The site on this winged helix-turn-helix domain-containing protein from Nitrospirota poses a mixed chemical problem. Aromatic and aliphatic side chains share a helical surface with amides and charged groups, so a binder, here a nanobody, must cover the greasy parts without stranding their polar neighbours. None of these nanobodies has been made or assayed; structures and outcomes alike are computed.

Target sequence: MKPRVSWDTLVRGNSEGRAMVDEQTIEDRIIETVSRSPGCLIEELALECPGLTWNQVFLAVDRLSRTGQLLLSRKGPGVYAVRVAAP

Starting nanobody: QLQLQESGPGLVKPSETLSLTCTVSGGSISNGDYVWGWIRQPPGKGLEWIGMILPSGMALLNPSLENRVTISVDTSKNQFSLKLSSVTAADTAVYYCARSDPEGRSPGDFDVRGQGTLVTVSS

In silico complex, binder last:
């Protein structure tokens, strides 16, 4: 069992990121990252995307889930694992 | 113009569940461009982030509260809700619902919030 990433760590880490190009780049980067780490937690995903803000990651995951490109598994209160949906 | 309004009981007994609803007008929760959340401010203290939720029902919660917090959304009513279980006097605070800043760098970065509602936990 690995420890949960603290919210203080998430806030500090993502506050440094401000690399915004276009929406296609955000979604593509998230899909690529999740493909490398299937079943990662959203908070771990946010740390692996240092060029994106917390809100950009969270909103992009929600958009991809609603389009069926990502699947979410609830692992506990406020804890979600993500994986790329099977073709 | 976007407005958020908290509603719910202002007095809750210890060990019971605090329950609040936020009604959104002048905007739509379902469009997916914003994250919606709850914050609170105990008397004489700073703001504390409670949690946030997206229209899909995905929620992220403050780890210090996560075992007691449920946040839910009803997009058909344009509302989202907070339940905080097993309350004590330490949960007395002004509770605000809020909409995230789309460019926010942290979970506590909200750009619009309601006027707030005092919830007192007392016997």

Numbering is sequential along each chain. Every mutation is made in the best nanobody so far, called the template.

## Candidate 1

Ser106→Arg lengthens a CDR3 residue that rests against target Val11. This variant is predicted to bind about as well as the template. Arginine finds the same valine and no partner for its charge.

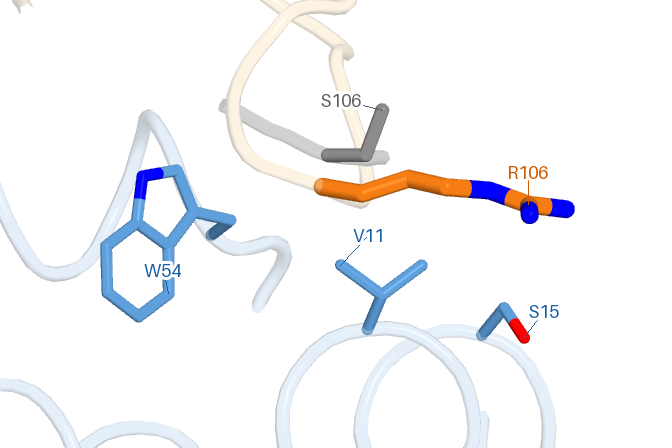
Ser106→Arg beside target Val11, Ser15 and Trp54, with the old side chain gray, the new one orange and target residues blue. Throughout, dashed lines are the polar contacts of just the one model drawn; only those that persist from model to model count as bonds in the text.

## Candidate 2

Ser56→Met replaces a CDR2 serine that hydrogen-bonds to target Asp62 and touches Arg66. Under this mutation, modelled binding is essentially unaffected. Methionine lies against target Asp62, Ser65, Arg66 and Leu72, perhaps repaying the lost bond with broader packing.

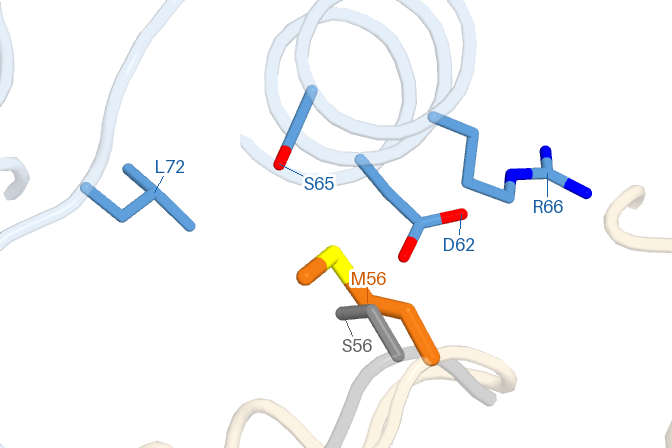
Ser56→Met with target Asp62, Ser65, Arg66 and Leu72.

## Candidate 3

In Leu54→Tyr + Leu61→Phe + Gly104→Tyr, the first leucine contacts target Phe58 and Asp62, the second Pro77 and Gly78, and the glycine grazes Thr53 through Asn55. The set looks neutral in the prediction. The nanobody shifts, Tyr54 trades target Phe58 for Leu59, and gains and losses elsewhere apparently cancel.

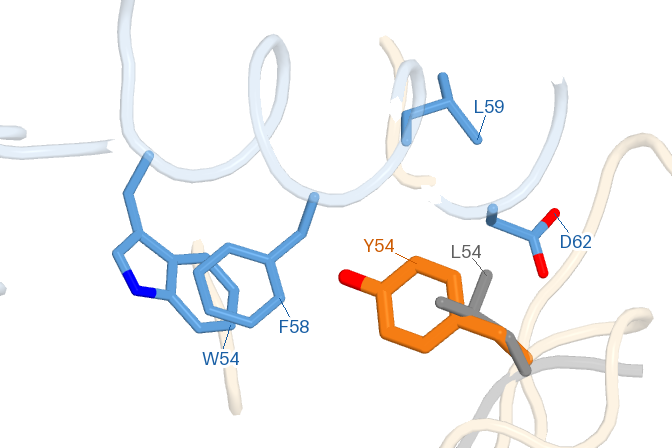
Leu54→Tyr with target Trp54, Phe58, Leu59 and Asp62.

## Candidate 4

Gly57→Arg adds a side chain where CDR2 brushes target Tyr80. The variant is expected to bind about the same. Arginine engages that ring no more than glycine does.

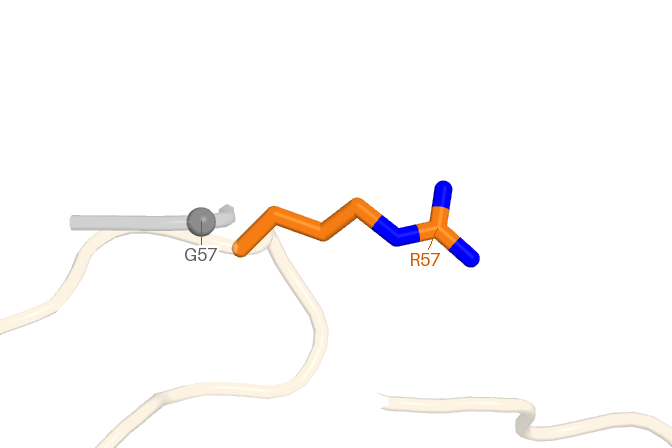
Gly57→Arg, with no target residue close enough to draw.

## Candidate 5

Ser30→Gln alters a CDR1 position with no lasting target contact. With glutamine, predicted binding hardly moves, presumably because it too stays clear of the target.

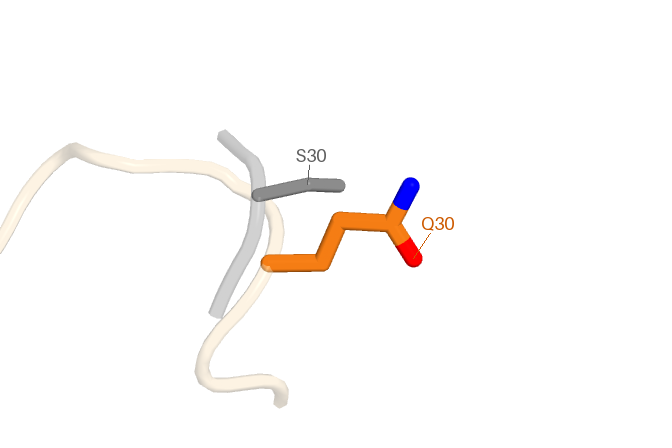
Ser30→Gln, with no target residue in range.

## Candidate 6

Arg105→Thr shortens a CDR3 residue that skims target Val11, Asn14, Thr53 and Trp54. The computed effect seems neutral. Threonine only grazes target Ser15, so the contact remains marginal.

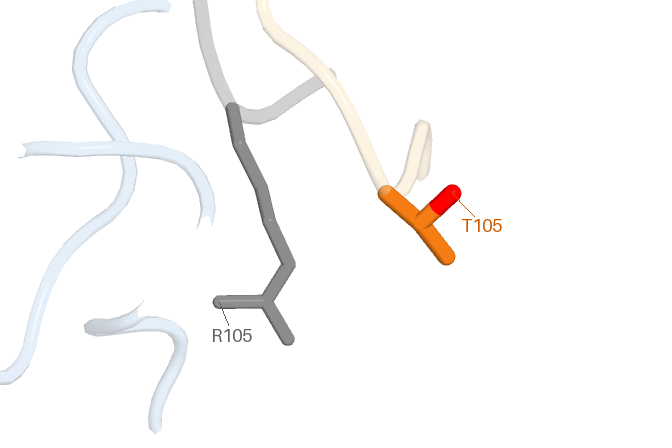
Arg105→Thr, with the old binder laid onto the new pose.

## Candidate 7

Pro102→Glu replaces a CDR3 proline in glancing contact with target Asn55. This variant is predicted to bind better and becomes the template. The Glu102 backbone hydrogen-bonds to target Thr53, and binder Ser100 gains a hydrogen bond to target Asn55. Removing the proline ring frees the backbone, which probably matters more than the charge.

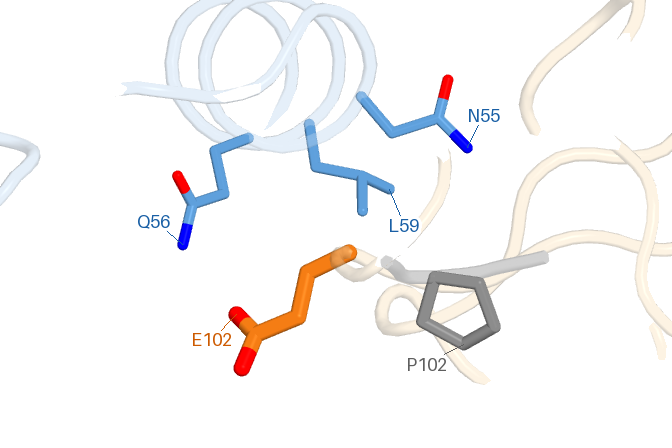
Pro102→Glu with target Asn55, Gln56 and Leu59.

## Candidate 8

Arg105→Asn changes an arginine that now leans on target Ser15. Under this mutation, modelled binding is better, and it carries forward. Asparagine sits against target Thr53 and hydrogen-bonds to the backbone of Trp54. Since threonine is neutral in the earlier template, the amide is a likelier explanation than removal of the charge.

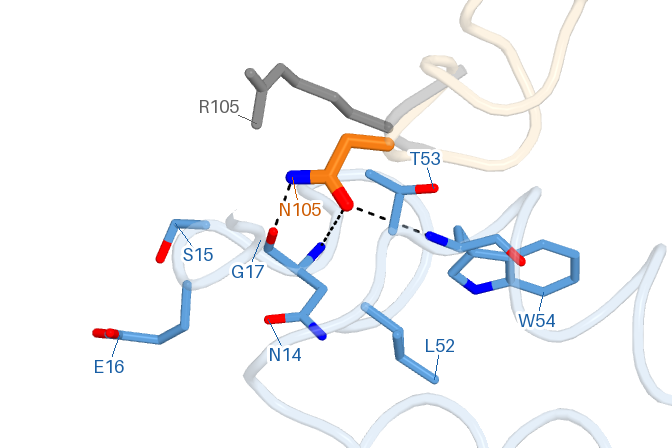
Arg105→Asn with target residues including Ser15, Thr53 and Trp54.

## Candidate 9

Leu60→Gly + Ser100→Met + Pro107→Tyr replaces a leucine touching target Ile42, Phe58 and Tyr80, a serine bonded to Asn55, and a proline against Trp54. In the prediction the set helps binding, and all three enter the template.

The new residues themselves make little or no contact. The nanobody shifts, its Asp33 forming a salt bridge with target Arg63 and its Glu102 meeting target Gln56. Binder Gly104 and Asn105 give up hydrogen bonds to the target backbone. The new seating may explain the gain, but no single mutation can be credited.

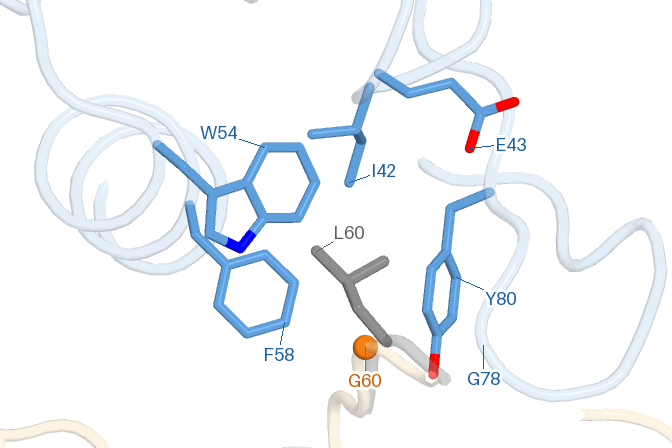
Leu60→Gly with target residues including Ile42, Phe58 and Tyr80.

## Candidate 10

In Val35→His + Gly60→Trp + Glu102→Leu, the CDR1 valine touches target Asn55 and Leu59, the glycine skims Phe58 and Gly78, and the glutamate engages Thr53 and Gln56. This variant is predicted to bind far worse.

His35 and the Leu102 backbone bond to target Asn55, and Trp60 reaches target Trp7, Leu10, Glu43 and Phe58. However, binder Asp33 loses its salt bridge and Met52 leaves target Phe58. The added bulk may unseat the nanobody.

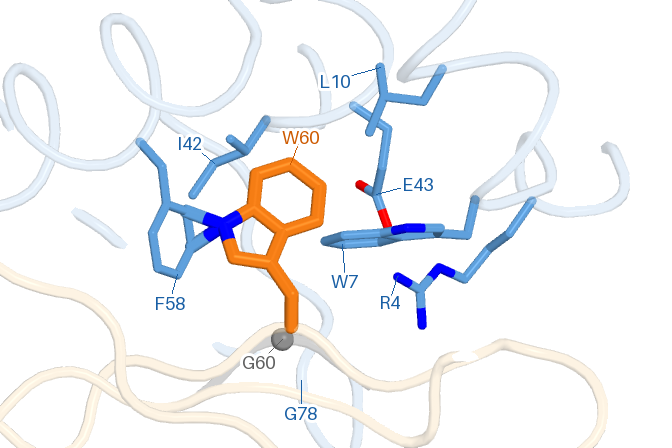
Gly60→Trp near target Trp7, Leu10, Glu43 and Phe58, with the old binder laid onto the new pose.

## Candidate 11

Leu54→Ile moves the branch point of a CDR2 side chain lying on target Phe58, Leu59 and Asp62. With isoleucine, computed binding is worse. Those neighbours remain, but the salt bridge to target Arg63 goes, as does binder Met58's contact with target Ile42. Branching nearer the backbone may disturb the fit.

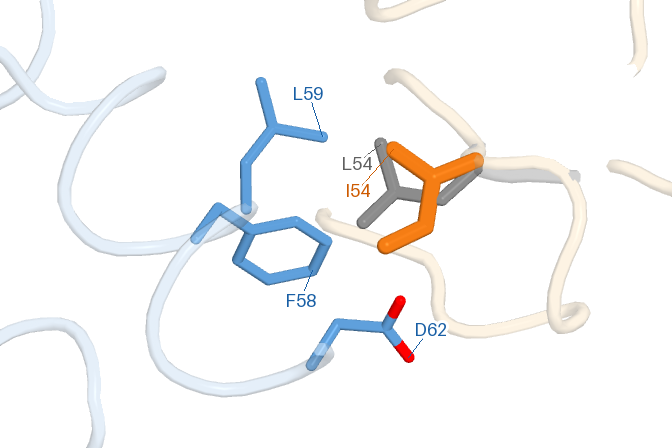
Leu54→Ile near target Phe58, Leu59 and Asp62, with the old binder laid onto the new pose.

## Candidate 12

Val35→Gln + Asp101→Thr + Glu103→Ser changes the valine on target Asn55 and Leu59, an aspartate whose backbone bonds to Asn55, and a glutamate grazing Thr53 and Gln56. The combination seems to hurt predicted binding. Although Tyr107 gains target Trp54, the backbone bonds from binder positions 101 and 102 disappear along with the Asp33 salt bridge, suggesting a loosened polar grip.

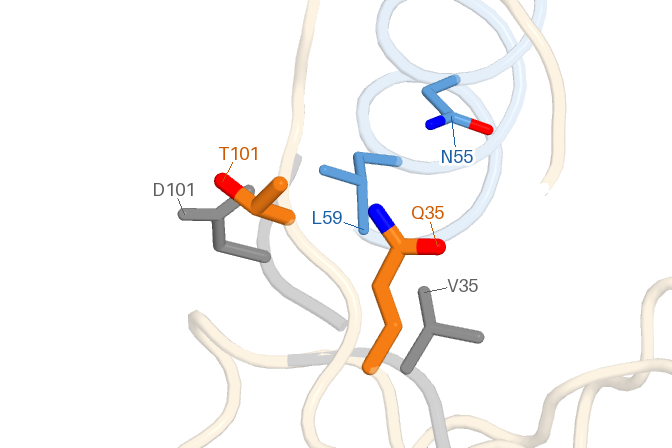
Val35→Gln + Asp101→Thr with target Asn55 and Leu59.

## Candidate 13

In Ser56→Glu + Glu103→Gln + Ser106→Trp, the first serine bonds to target Asp62, the glutamate brushes Thr53 and Gln56, and the second serine now lacks a steady partner. The variant is expected to bind far worse.

Gln103 reaches target Met20. Glu56 pairs with target Arg66 but also sits near the negative Asp62, and binder Asp33 loses its salt bridge. Repulsion is a plausible contributor, though not isolated here.

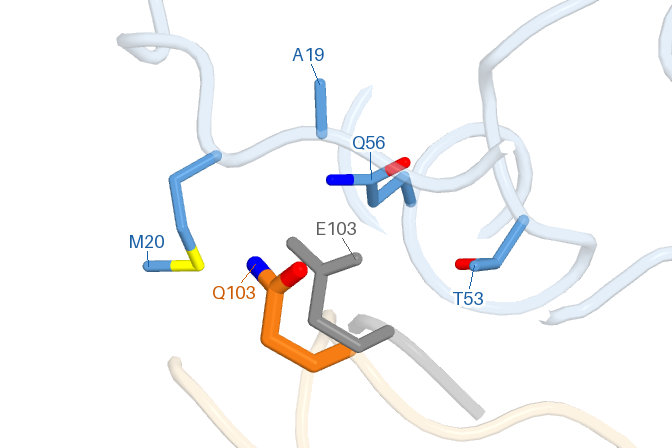
Glu103→Gln near target Ala19, Met20, Thr53 and Gln56, with the old binder laid onto the new pose.

## Candidate 14

Tyr34→Gly removes a CDR1 ring that only skims target Leu59. Under this mutation, modelled binding is far worse. The flanking Asp33 and Val35 lose target Arg63 and Asn55, respectively, so the tyrosine probably supports a loop shape that flexible glycine cannot hold.

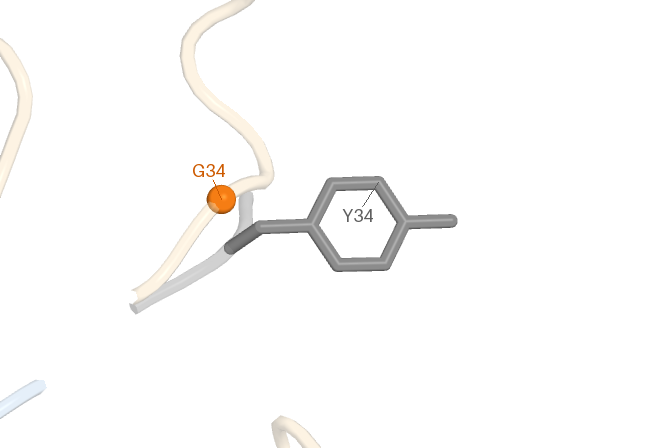
Tyr34→Gly, with the old binder laid onto the new pose.

## Candidate 15

Glu103→Asp shortens the acid that grazes target Thr53 and Gln56. It looks neutral in the prediction. Aspartate forms a salt bridge with target Arg18, perhaps worth little in competition with water, while binder Met58 slips off target Ile42.

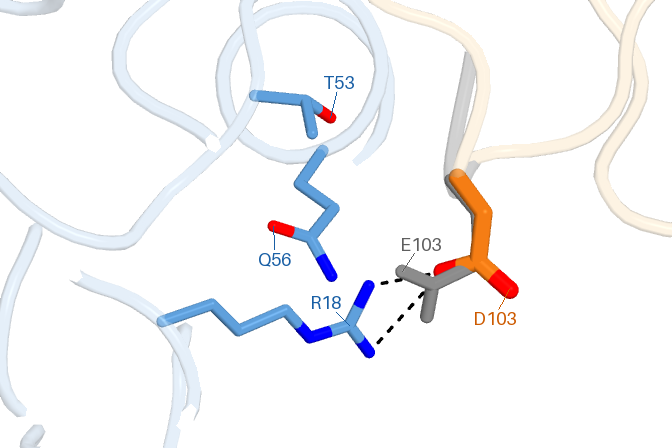
Glu103→Asp near target Arg18, Thr53 and Gln56, with the old binder laid onto the new pose.

## Candidate 16

Met52→His + Ala59→Pro + Asn105→Lys replaces a methionine on target Trp54 and Phe58, an alanine whose backbone bonds to Tyr80, and an asparagine now without steady contact. This variant is predicted to bind far worse. No reliable pose emerges, so contacts cannot explain it, though proline lacks a backbone NH and could disrupt the bond to target Tyr80.

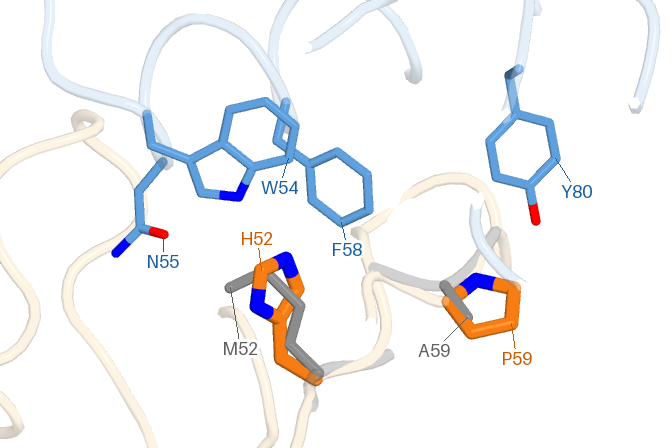
Met52→His + Ala59→Pro laid onto the earlier pose, with target Trp54, Asn55, Phe58 and Tyr80.

## Candidate 17

Val35→Asn + Met58→Tyr + Ala59→Ile changes the valine on target Asn55 and Leu59, a methionine spanning Ile42, Phe58, Asp62 and Tyr80, and the alanine bonded to Tyr80. With these mutations, computed binding is far worse. The nanobody's placement is too uncertain to read, so crowding in CDR2 is only a guess.

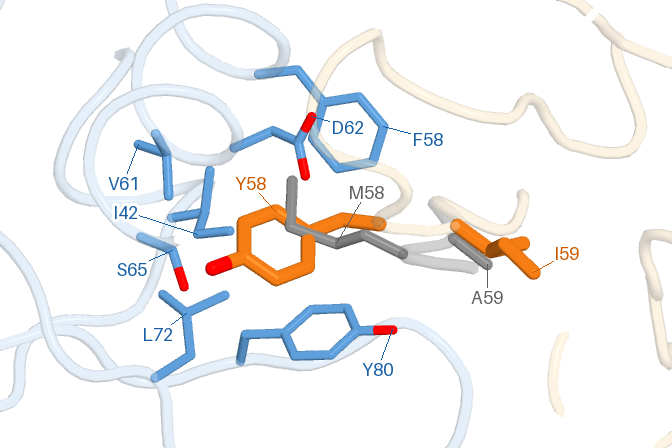
Met58→Tyr + Ala59→Ile laid onto the earlier pose, with target residues including Ile42, Phe58, Asp62 and Tyr80.

## Candidate 18

Asp101→Asn removes the charge from a residue whose backbone bonds to target Asn55. The predicted effect seems neutral, and the template stands. The bond survives, suggesting that it does not need the charge.

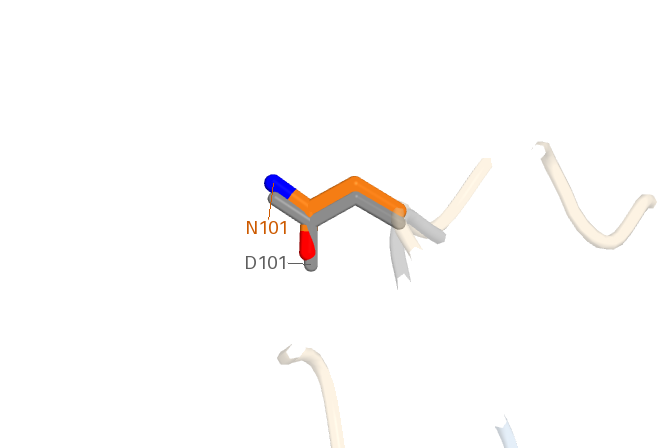
Asp101→Asn, with the old binder laid onto the new pose.

## What the target favors

The best design is candidate 9, carrying Leu60→Gly + Ser100→Met + Pro102→Glu + Arg105→Asn + Pro107→Tyr. It is predicted to bind far better than the start, with moderate confidence in the interface.

Final nanobody: QLQLQESGPGLVKPSETLSLTCTVSGGSISNGDYVWGWIRQPPGKGLEWIGMILPSGMAGLNPSLENRVTISVDTSKNQFSLKLSSVTAADTAVYYCARMDEEGNSYGDFDVRGQGTLVTVSS

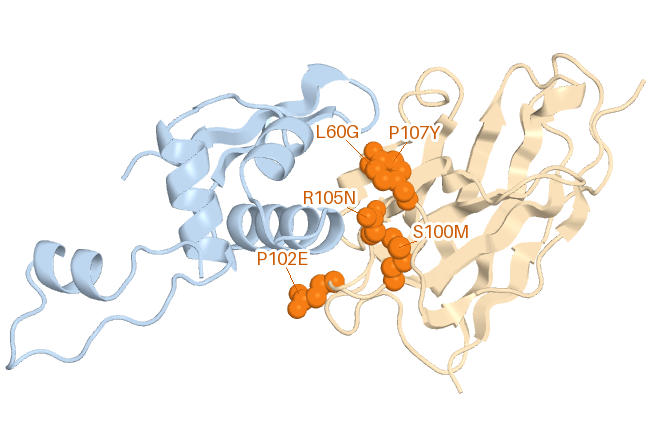
The final complex, with the target pale blue, the binder pale orange and side chains that differ from the start as orange spheres.

The predictions favor a CDR2 that covers target Phe58 and its neighbours with nonpolar side chains: Met52, Met58 and leucine rather than isoleucine at 54. Around them, binder Ser56 bonds to target Asp62, the Ala59 backbone to target Tyr80, and Leu61 rests on target Pro77 and Gly78. CDR3 works mainly through its backbone, with positions 101, 102 and 104 engaging target Thr53 and Asn55. Aspartate or asparagine serves at 101, and glutamate beats proline at 102. In CDR1, the favored arrangement is compact Val35, supporting Tyr34 and acidic Asp33, whose salt bridge to target Arg63 is missing from every losing candidate with a readable pose.

Glycine at binder position 34 is clearly disfavored. An acid at 56, a polar residue at 35, proline at 59 and extra bulk at 58 through 60 also look best avoided, although those warnings rest on combined mutations.